# Recognition of an SRPBCC family protein by a helical minibinder

The target was an SRPBCC family protein from Pseudomonadota, possibly a single domain of it. The site lay mainly on its β-strands, where aromatic and small side chains mingled with arginines.

Target sequence: METLIETDRATIFDILADLRHYGDWLPHSLVFKGTTAISPGPIGVGTTYVETSPWGTRRGVVTVIDRPDRIAYWQPMTLSPRWLGTVFVRVEDSLAPVGFSTLLRRDLQLRFRGVVTLAAPIVARSFVSEIERIQKWLKSHAEARTAAAAVT

Starting binder, 88 residues: MSRAKRLAFAYFVKHFAIFLKDDDDNDDDDKELIKLGEKAFKLLKDSDDEEEKKKEQDKFMDKLKKAKDDGDEEYYDTFRNLQNILKQ

A model of the two together, with the target as the first chain:
Amino acid sequence: METLIETDRATIFDILADLRHYGDWLPHSLVFKGTTAISPGPIGVGTTYVETSPWGTRRGVVTVIDRPDRIAYWQPMTLSPRWLGTVFVRVEDSLAPVGFSTLLRRDLQLRFRGVVTLAAPIVARSFVSEIERIQKWLKSHAEARTAAAAVT
Amino acid sequence: MSRAKRLAFAYFVKHFAIFLKDDDDNDDDDKELIKLGEKAFKLLKDSDDEEEKKKEQDKFMDKLKKAKDDGDEEYYDTFRNLQNILKQ
């Protein structure tokens, strides 16, 4: 999933890496109710977090931080009820310059275990829709930040 | 090892142990990794015994190092990320 954002890589990266403030720009949805239980210390490789929703719980860890180019997460989701199984989720964000703008590429890898495998196409579509929503809000927020800086 | 690095290592190890426990398809290596990971997390977070912390940290890393050759890519990636935390 690729999105062109009219600002620099560092601005976008710093928004993405700031897990404690995702609620400042990313509204709740059916599948996202906030990022909590963020492990102590600076955000970096090894930072853990929890994202709970009516569908289940994603327990994530930051696996790559390479400012301003890449950030990656491994966040398997245990479904509710638990007997439905697990959705194994990997996300990697890559930022590449395009003139003064940035091309954001978000790569999503899903693997399914258990009864949920029968609904895999529906679940996958839900994850893709959520990524599209996130990238729209991220683009709007990042560009607004740059526009505000240009006025001052 | 700094306190921040110790905590990052400990929480990452806990995360991996939870991941293995949530997987229905655990072999003997996974069961040992869960056991070692839970012990290492508790000691790294709670213990004052630096030798015991180092010993259990090393046991987990040694088991993970052996398991990564036969495991899914998550095992290798976890091993590399934990090594990087220790080297910083």

All structures and outcomes were computed, with each effect on binding inferred from a model's assessment of the interface rather than measured. Every candidate was made from the best design so far, the current lead, and compared with it. Edited positions always belong to the binder.

## Helix 1 and the loops

For Ala8Ile, the predicted direction of binding was downward. Ala8, in helix 1, had grazed the target's Val45 and Gly46, and with isoleucine no reliable complex emerged. A branched side chain may have been too bulky so near the target's backbone. The edit was dropped.

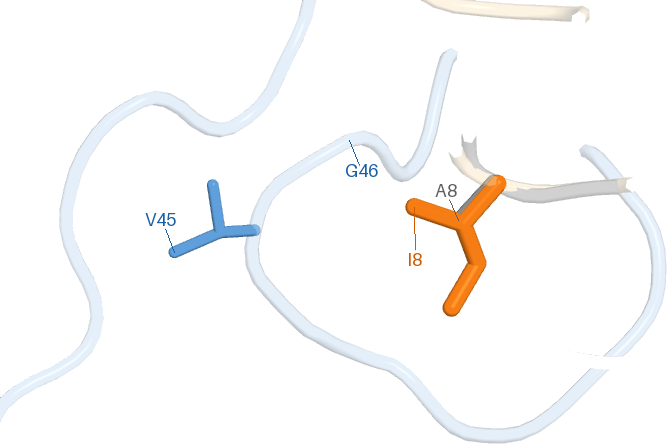
Ala8Ile overlaid on the earlier pose by the target's Val45 and Gly46, with the old side chain gray, the new one orange and target residues blue. In every panel, a dashed line is a polar contact in that particular model; the text counts only contacts that most of the models share.

With Asp22Glu, the target was expected to find the binder a tighter partner. Asp22, further along helix 1, had only brushed the target's Thr78 and Arg82. Glutamate packed against and hydrogen-bonded to that threonine and formed a salt bridge with the target's Arg59, probably thanks to its extra methylene. This candidate became the current lead.

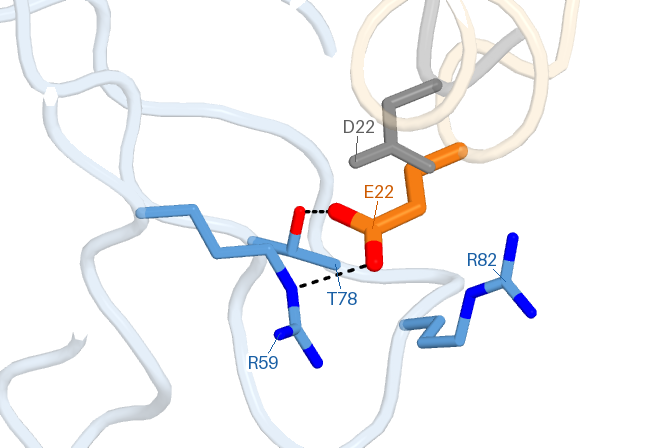
Asp22Glu with the target's Arg59, Thr78 and Arg82.

According to the prediction, Asp72Lys made the binder better at holding the target. The loop residue gave up a salt bridge with the target's Arg113 and found no lasting partner, so its own contacts did not explain the gain. Elsewhere, the binder's His15 gained a hydrogen bond to the backbone of the target's Gly60 while losing some packing. The edit was kept.

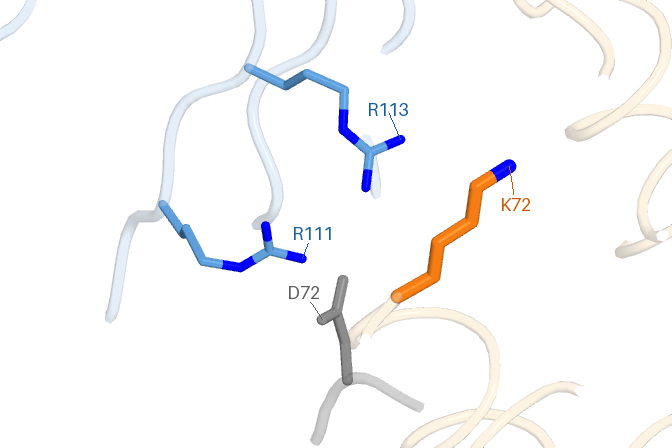
Asp72Lys with the target's Arg111 and Arg113.

## The face of helix 1

Ala4Lys sent predicted binding sharply downward and was discarded. Ala4 had made no consistent contact with the target, yet the lysine variant could not be placed with confidence. The contacts offered no reason.

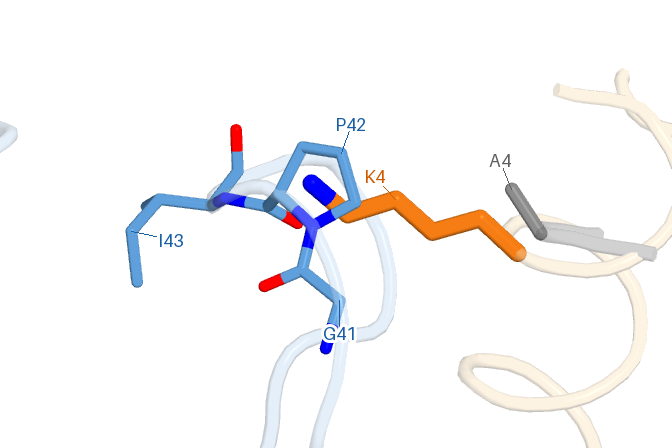
Ala4Lys overlaid on the earlier pose near the target's Gly41, Pro42 and Ile43.

Phe19Met gave a far looser partner in the model and was not kept. Phe19 had rested on the target's Pro76, Thr86 and Phe88, whereas methionine yielded no dependable pose. A flexible chain presumably could not replace a broad, rigid ring on this patch.

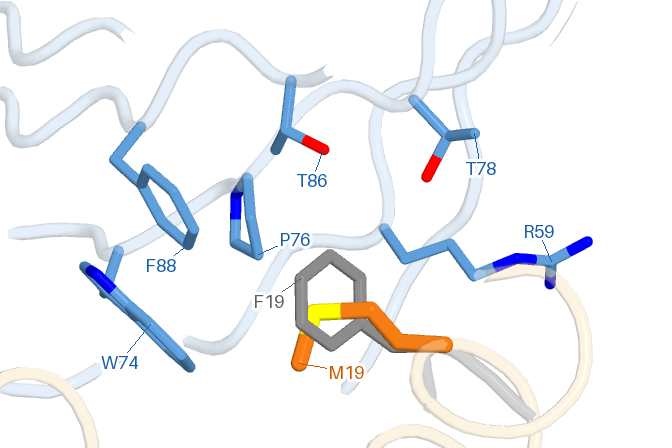
Phe19Met overlaid on the earlier pose among the target's Arg59, Trp74, Pro76, Thr78, Thr86 and Phe88.

Leu7Tyr + Phe19Val was predicted to hold the target far less well, and both edits were dropped. Leu7 had no regular partner in the current lead, while Phe19 covered the patch just described. The complex became uncertain, and this candidate alone could not apportion the blame.

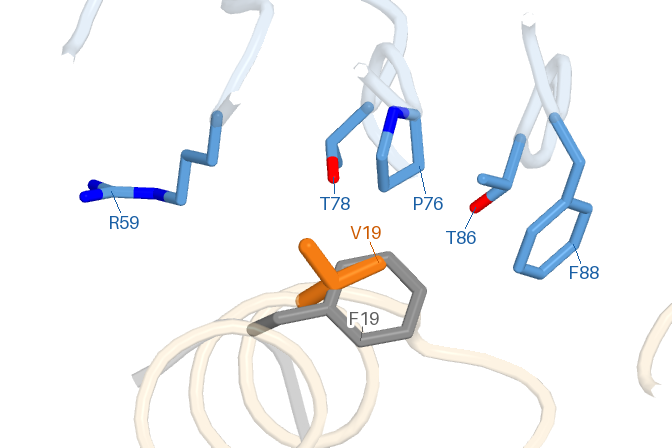
Phe19Val, from the paired edit, with the target's Arg59, Pro76, Thr78, Thr86 and Phe88.

For Phe19Val alone, computed binding also fell steeply, and the edit was discarded. Again no credible pose remained, so valine sufficed to account for the preceding result. Together with methionine, it suggested that the patch needed the ring's size and shape as well as its hydrophobicity.

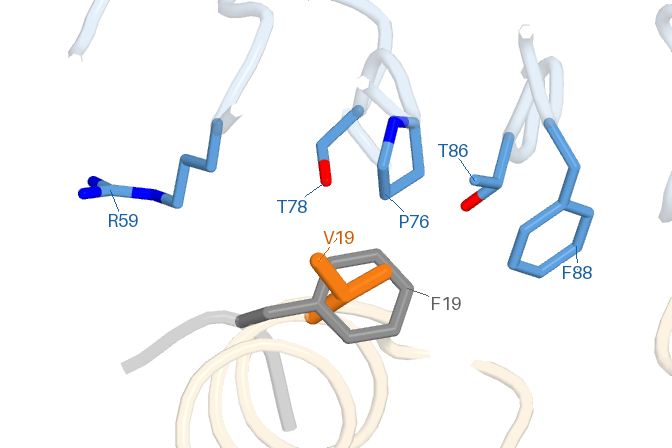
Phe19Val with the target's Arg59, Pro76, Thr78, Thr86 and Phe88.

## The loop after helix 1, and helix 4

Asp23Asn offered the target a tighter predicted partner and was carried forward. The loop aspartate had formed a salt bridge with the target's Arg113, whereas neutral asparagine only skimmed that arginine and the target's Thr78 and Thr86. The binder shifted, its Phe12 meeting the target's Thr48 and its Glu74 pairing with the target's Arg90, while some other contacts lapsed. The benefit may have come from this repositioning.

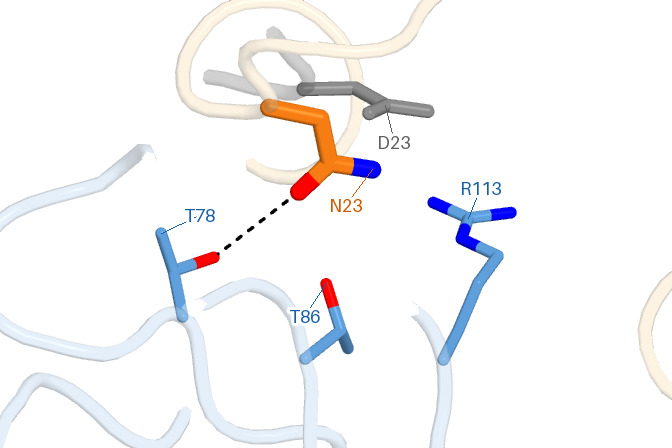
Asp23Asn with the target's Thr78, Thr86 and Arg113.

The model judged that Asn81Glu improved the binder's hold, and it joined the current lead. Asn81, in helix 4, had by then no stable contact, but glutamate packed on the target's Val45. Its longer reach may have helped, as may its greater tendency to form helix.

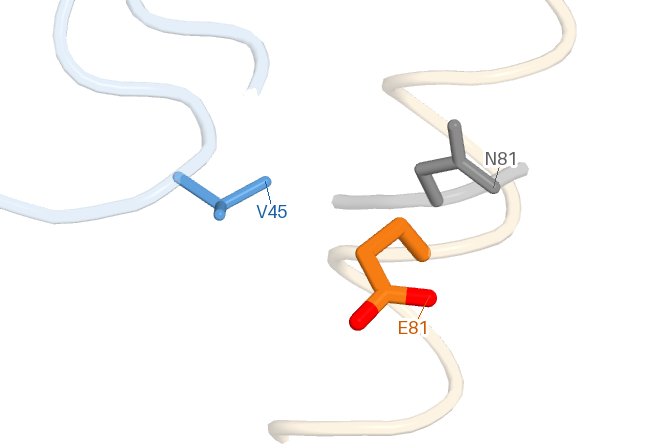
Asn81Glu by the target's Val45, with the old binder overlaid on the new pose.

With Tyr75Leu, the computed trend in binding was steeply downward. Tyr75, also in helix 4, had packed against the target's Trp74, and leucine left the binding mode unresolved. A smaller, nonaromatic side chain perhaps covered too little of this aromatic surface. Tyrosine stayed.

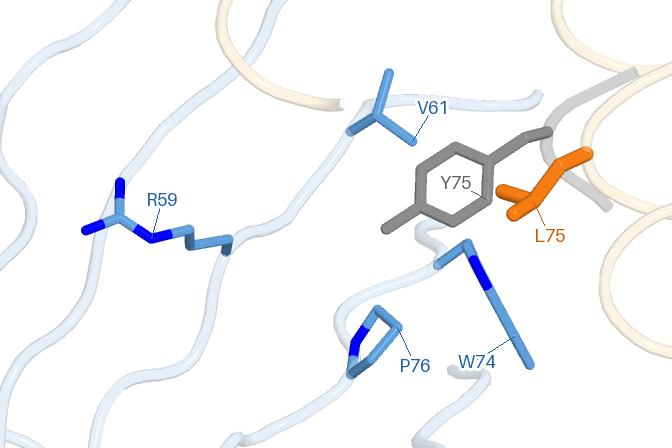
Tyr75Leu overlaid on the earlier pose by the target's Arg59, Val61, Trp74 and Pro76.

Asp77Gln was expected to make a much looser partner and was rejected. The glutamine variant had no trustworthy pose, although Asp77 lacked a persistent contact in the current lead. Its starting salt bridge with the target's Arg90 hinted that charge mattered, but the contacts did not establish this.

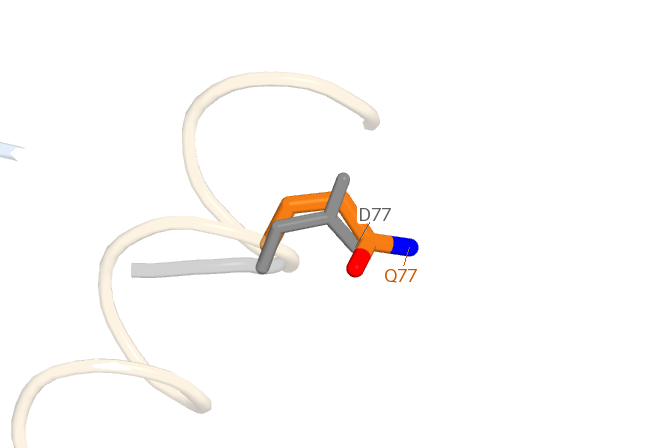
Asp77Gln overlaid on the earlier pose, with no target residue near enough to draw.

## Helix 1 against the strands

According to the prediction, His15Gln weakened the binder's hold, and it was set aside. Both side chains packed on the target's Thr48, Arg59 and Gly60 and hydrogen-bonded to the Gly60 backbone, but glutamine exchanged a bond to the Arg59 backbone for one to that of the target's Tyr49. Despite new contacts earlier in the helix, the binder's Phe19 lost its packing on the target's Pro76, and its Glu22 that on Arg59. These losses may have tipped the balance.

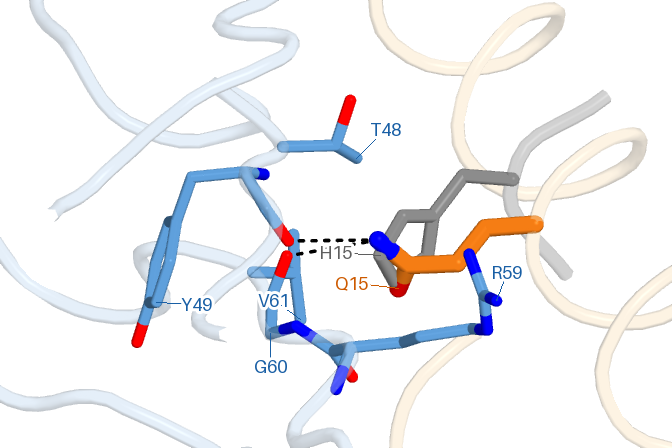
His15Gln with the target's Thr48, Tyr49, Arg59, Gly60 and Val61.

For Tyr11Asn + His15Gln, predicted binding moved upward, and both edits were adopted. Tyr11 had leaned on the target's Pro40, whereas asparagine packed on the target's Gly46 and hydrogen-bonded to its backbone. Gln15 again bonded to the Tyr49 and Gly60 backbones. The pose shifted, bringing the binder's Phe12 onto the target's Thr63 and Trp74. Since glutamine alone had fared worse, Asn11 made the difference in this pairing, perhaps by letting the helix settle differently. It was not tried by itself.

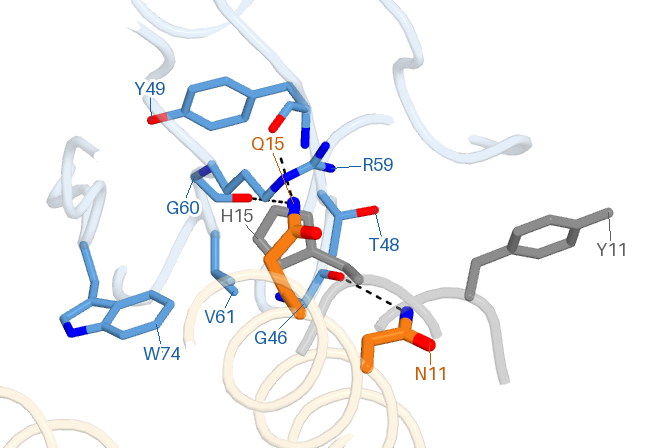
Tyr11Asn + His15Gln with the target's Gly46, Thr48, Tyr49, Arg59, Gly60, Val61 and Trp74.

Leu7Tyr alone left the target with an essentially unchanged partner in the model. Tyrosine reached the target's Gly46, where leucine had no lasting contact, but this peripheral packing seemed to add little. The current lead kept leucine.

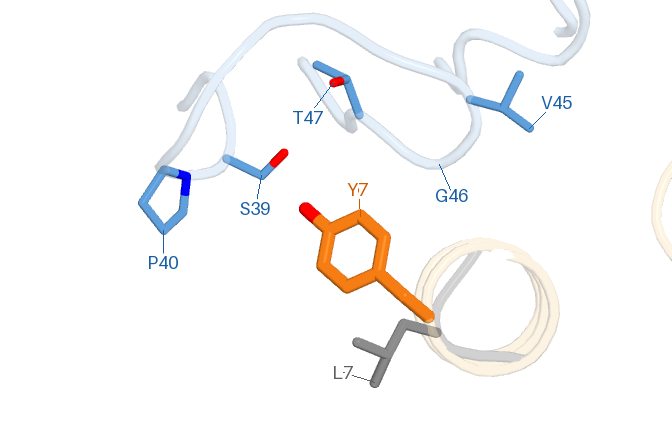
Leu7Tyr with the target's Ser39, Pro40, Val45, Gly46 and Thr47.

## Helices 2 and 4

Tyr75Leu, tried on the newer lead, was predicted to leave the binder far worse at holding the target. Tyr75 now packed on the target's Phe88 and hydrogen-bonded to its Arg113. Leucine lay against the target's Trp74 instead, and the binder moved, breaking Asn11's hydrogen bond to the target. Results in both settings suggested that the ring helped seat the binder, and tyrosine was retained.

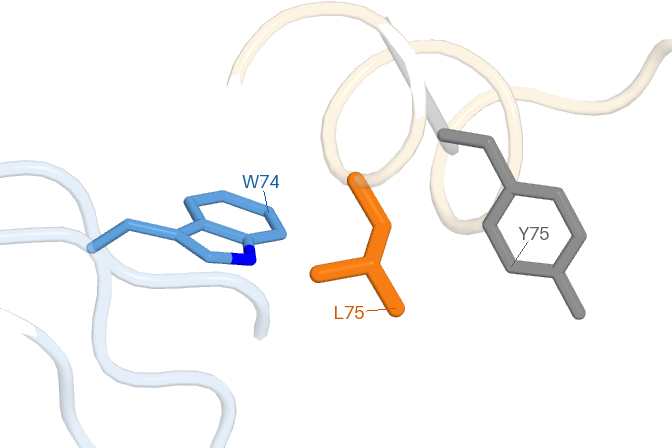
Tyr75Leu by the target's Trp74, with the old binder overlaid on the new pose.

For Asp30Glu + Ile85Val, the computed direction was downward, and neither edit was kept. Position 30, in helix 2, preserved its salt bridge with the target's Arg113. At position 85, in helix 4, valine still packed on the target's Val45 and added Thr63. The binder's Phe16 and Tyr76, however, lost their packing on the target's Trp74 and Arg111, respectively. The decline could not be assigned to either edit.

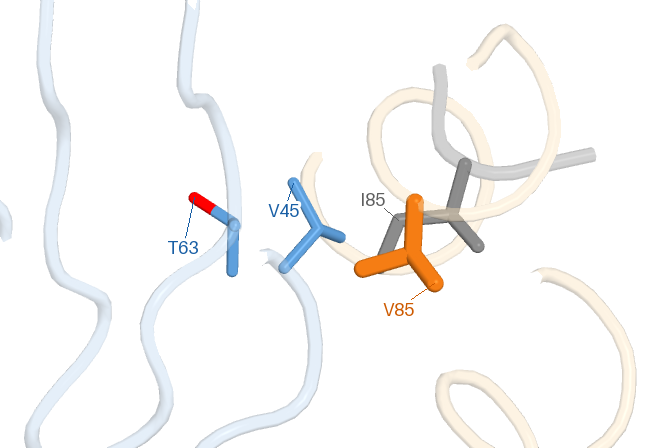
Ile85Val with the target's Val45 and Thr63.

## The assembled interface

The best design carried Tyr11Asn + His15Gln + Asp22Glu + Asp23Asn + Asp72Lys + Asn81Glu. Its interface was modelled with confidence, and its predicted binding far surpassed that of the start.

Final sequence: MSRAKRLAFANFVKQFAIFLKENDDNDDDDKELIKLGEKAFKLLKDSDDEEEKKKEQDKFMDKLKKAKDDGKEEYYDTFRELQNILKQ

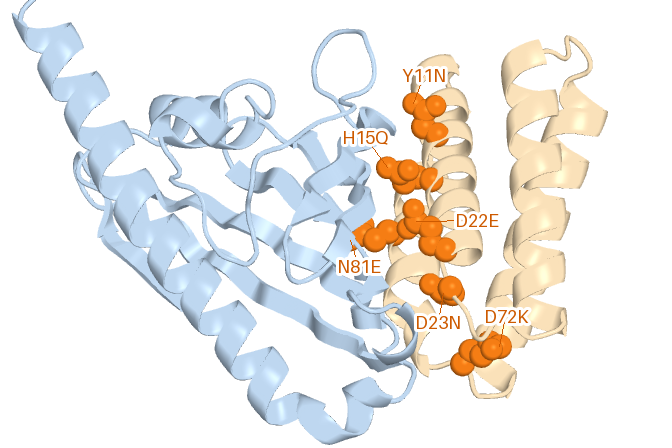
The final complex, with the target pale blue, the binder pale orange and side chains that differ from the start as orange spheres.

The predictions favored aromatic anchors on the binder: Phe19 on the target's Pro76, Thr86 and Phe88, and Tyr75 against its Phe88 and Arg113. The binder's Phe12 and Phe16, never varied, covered the target's Trp74. Exposed target backbone suited the amides of Asn11 and Gln15 together, with a small residue at binder position 8.

Around this core, the models favored acids that could reach the target's arginines. The binder's Glu22 paired with Arg59, Glu81 finally with Arg90, Asp77 with Arg111, and Asp25, Asp30 and Glu74 with Arg113. Not every salt bridge was worth keeping, since positions 23 and 72 fared better without aspartate.

The predictions argued against nonaromatic replacements at binder positions 19 and 75, isoleucine at 8, lysine at 4, glutamine at 77, and glutamine at 15 while position 11 remained tyrosine.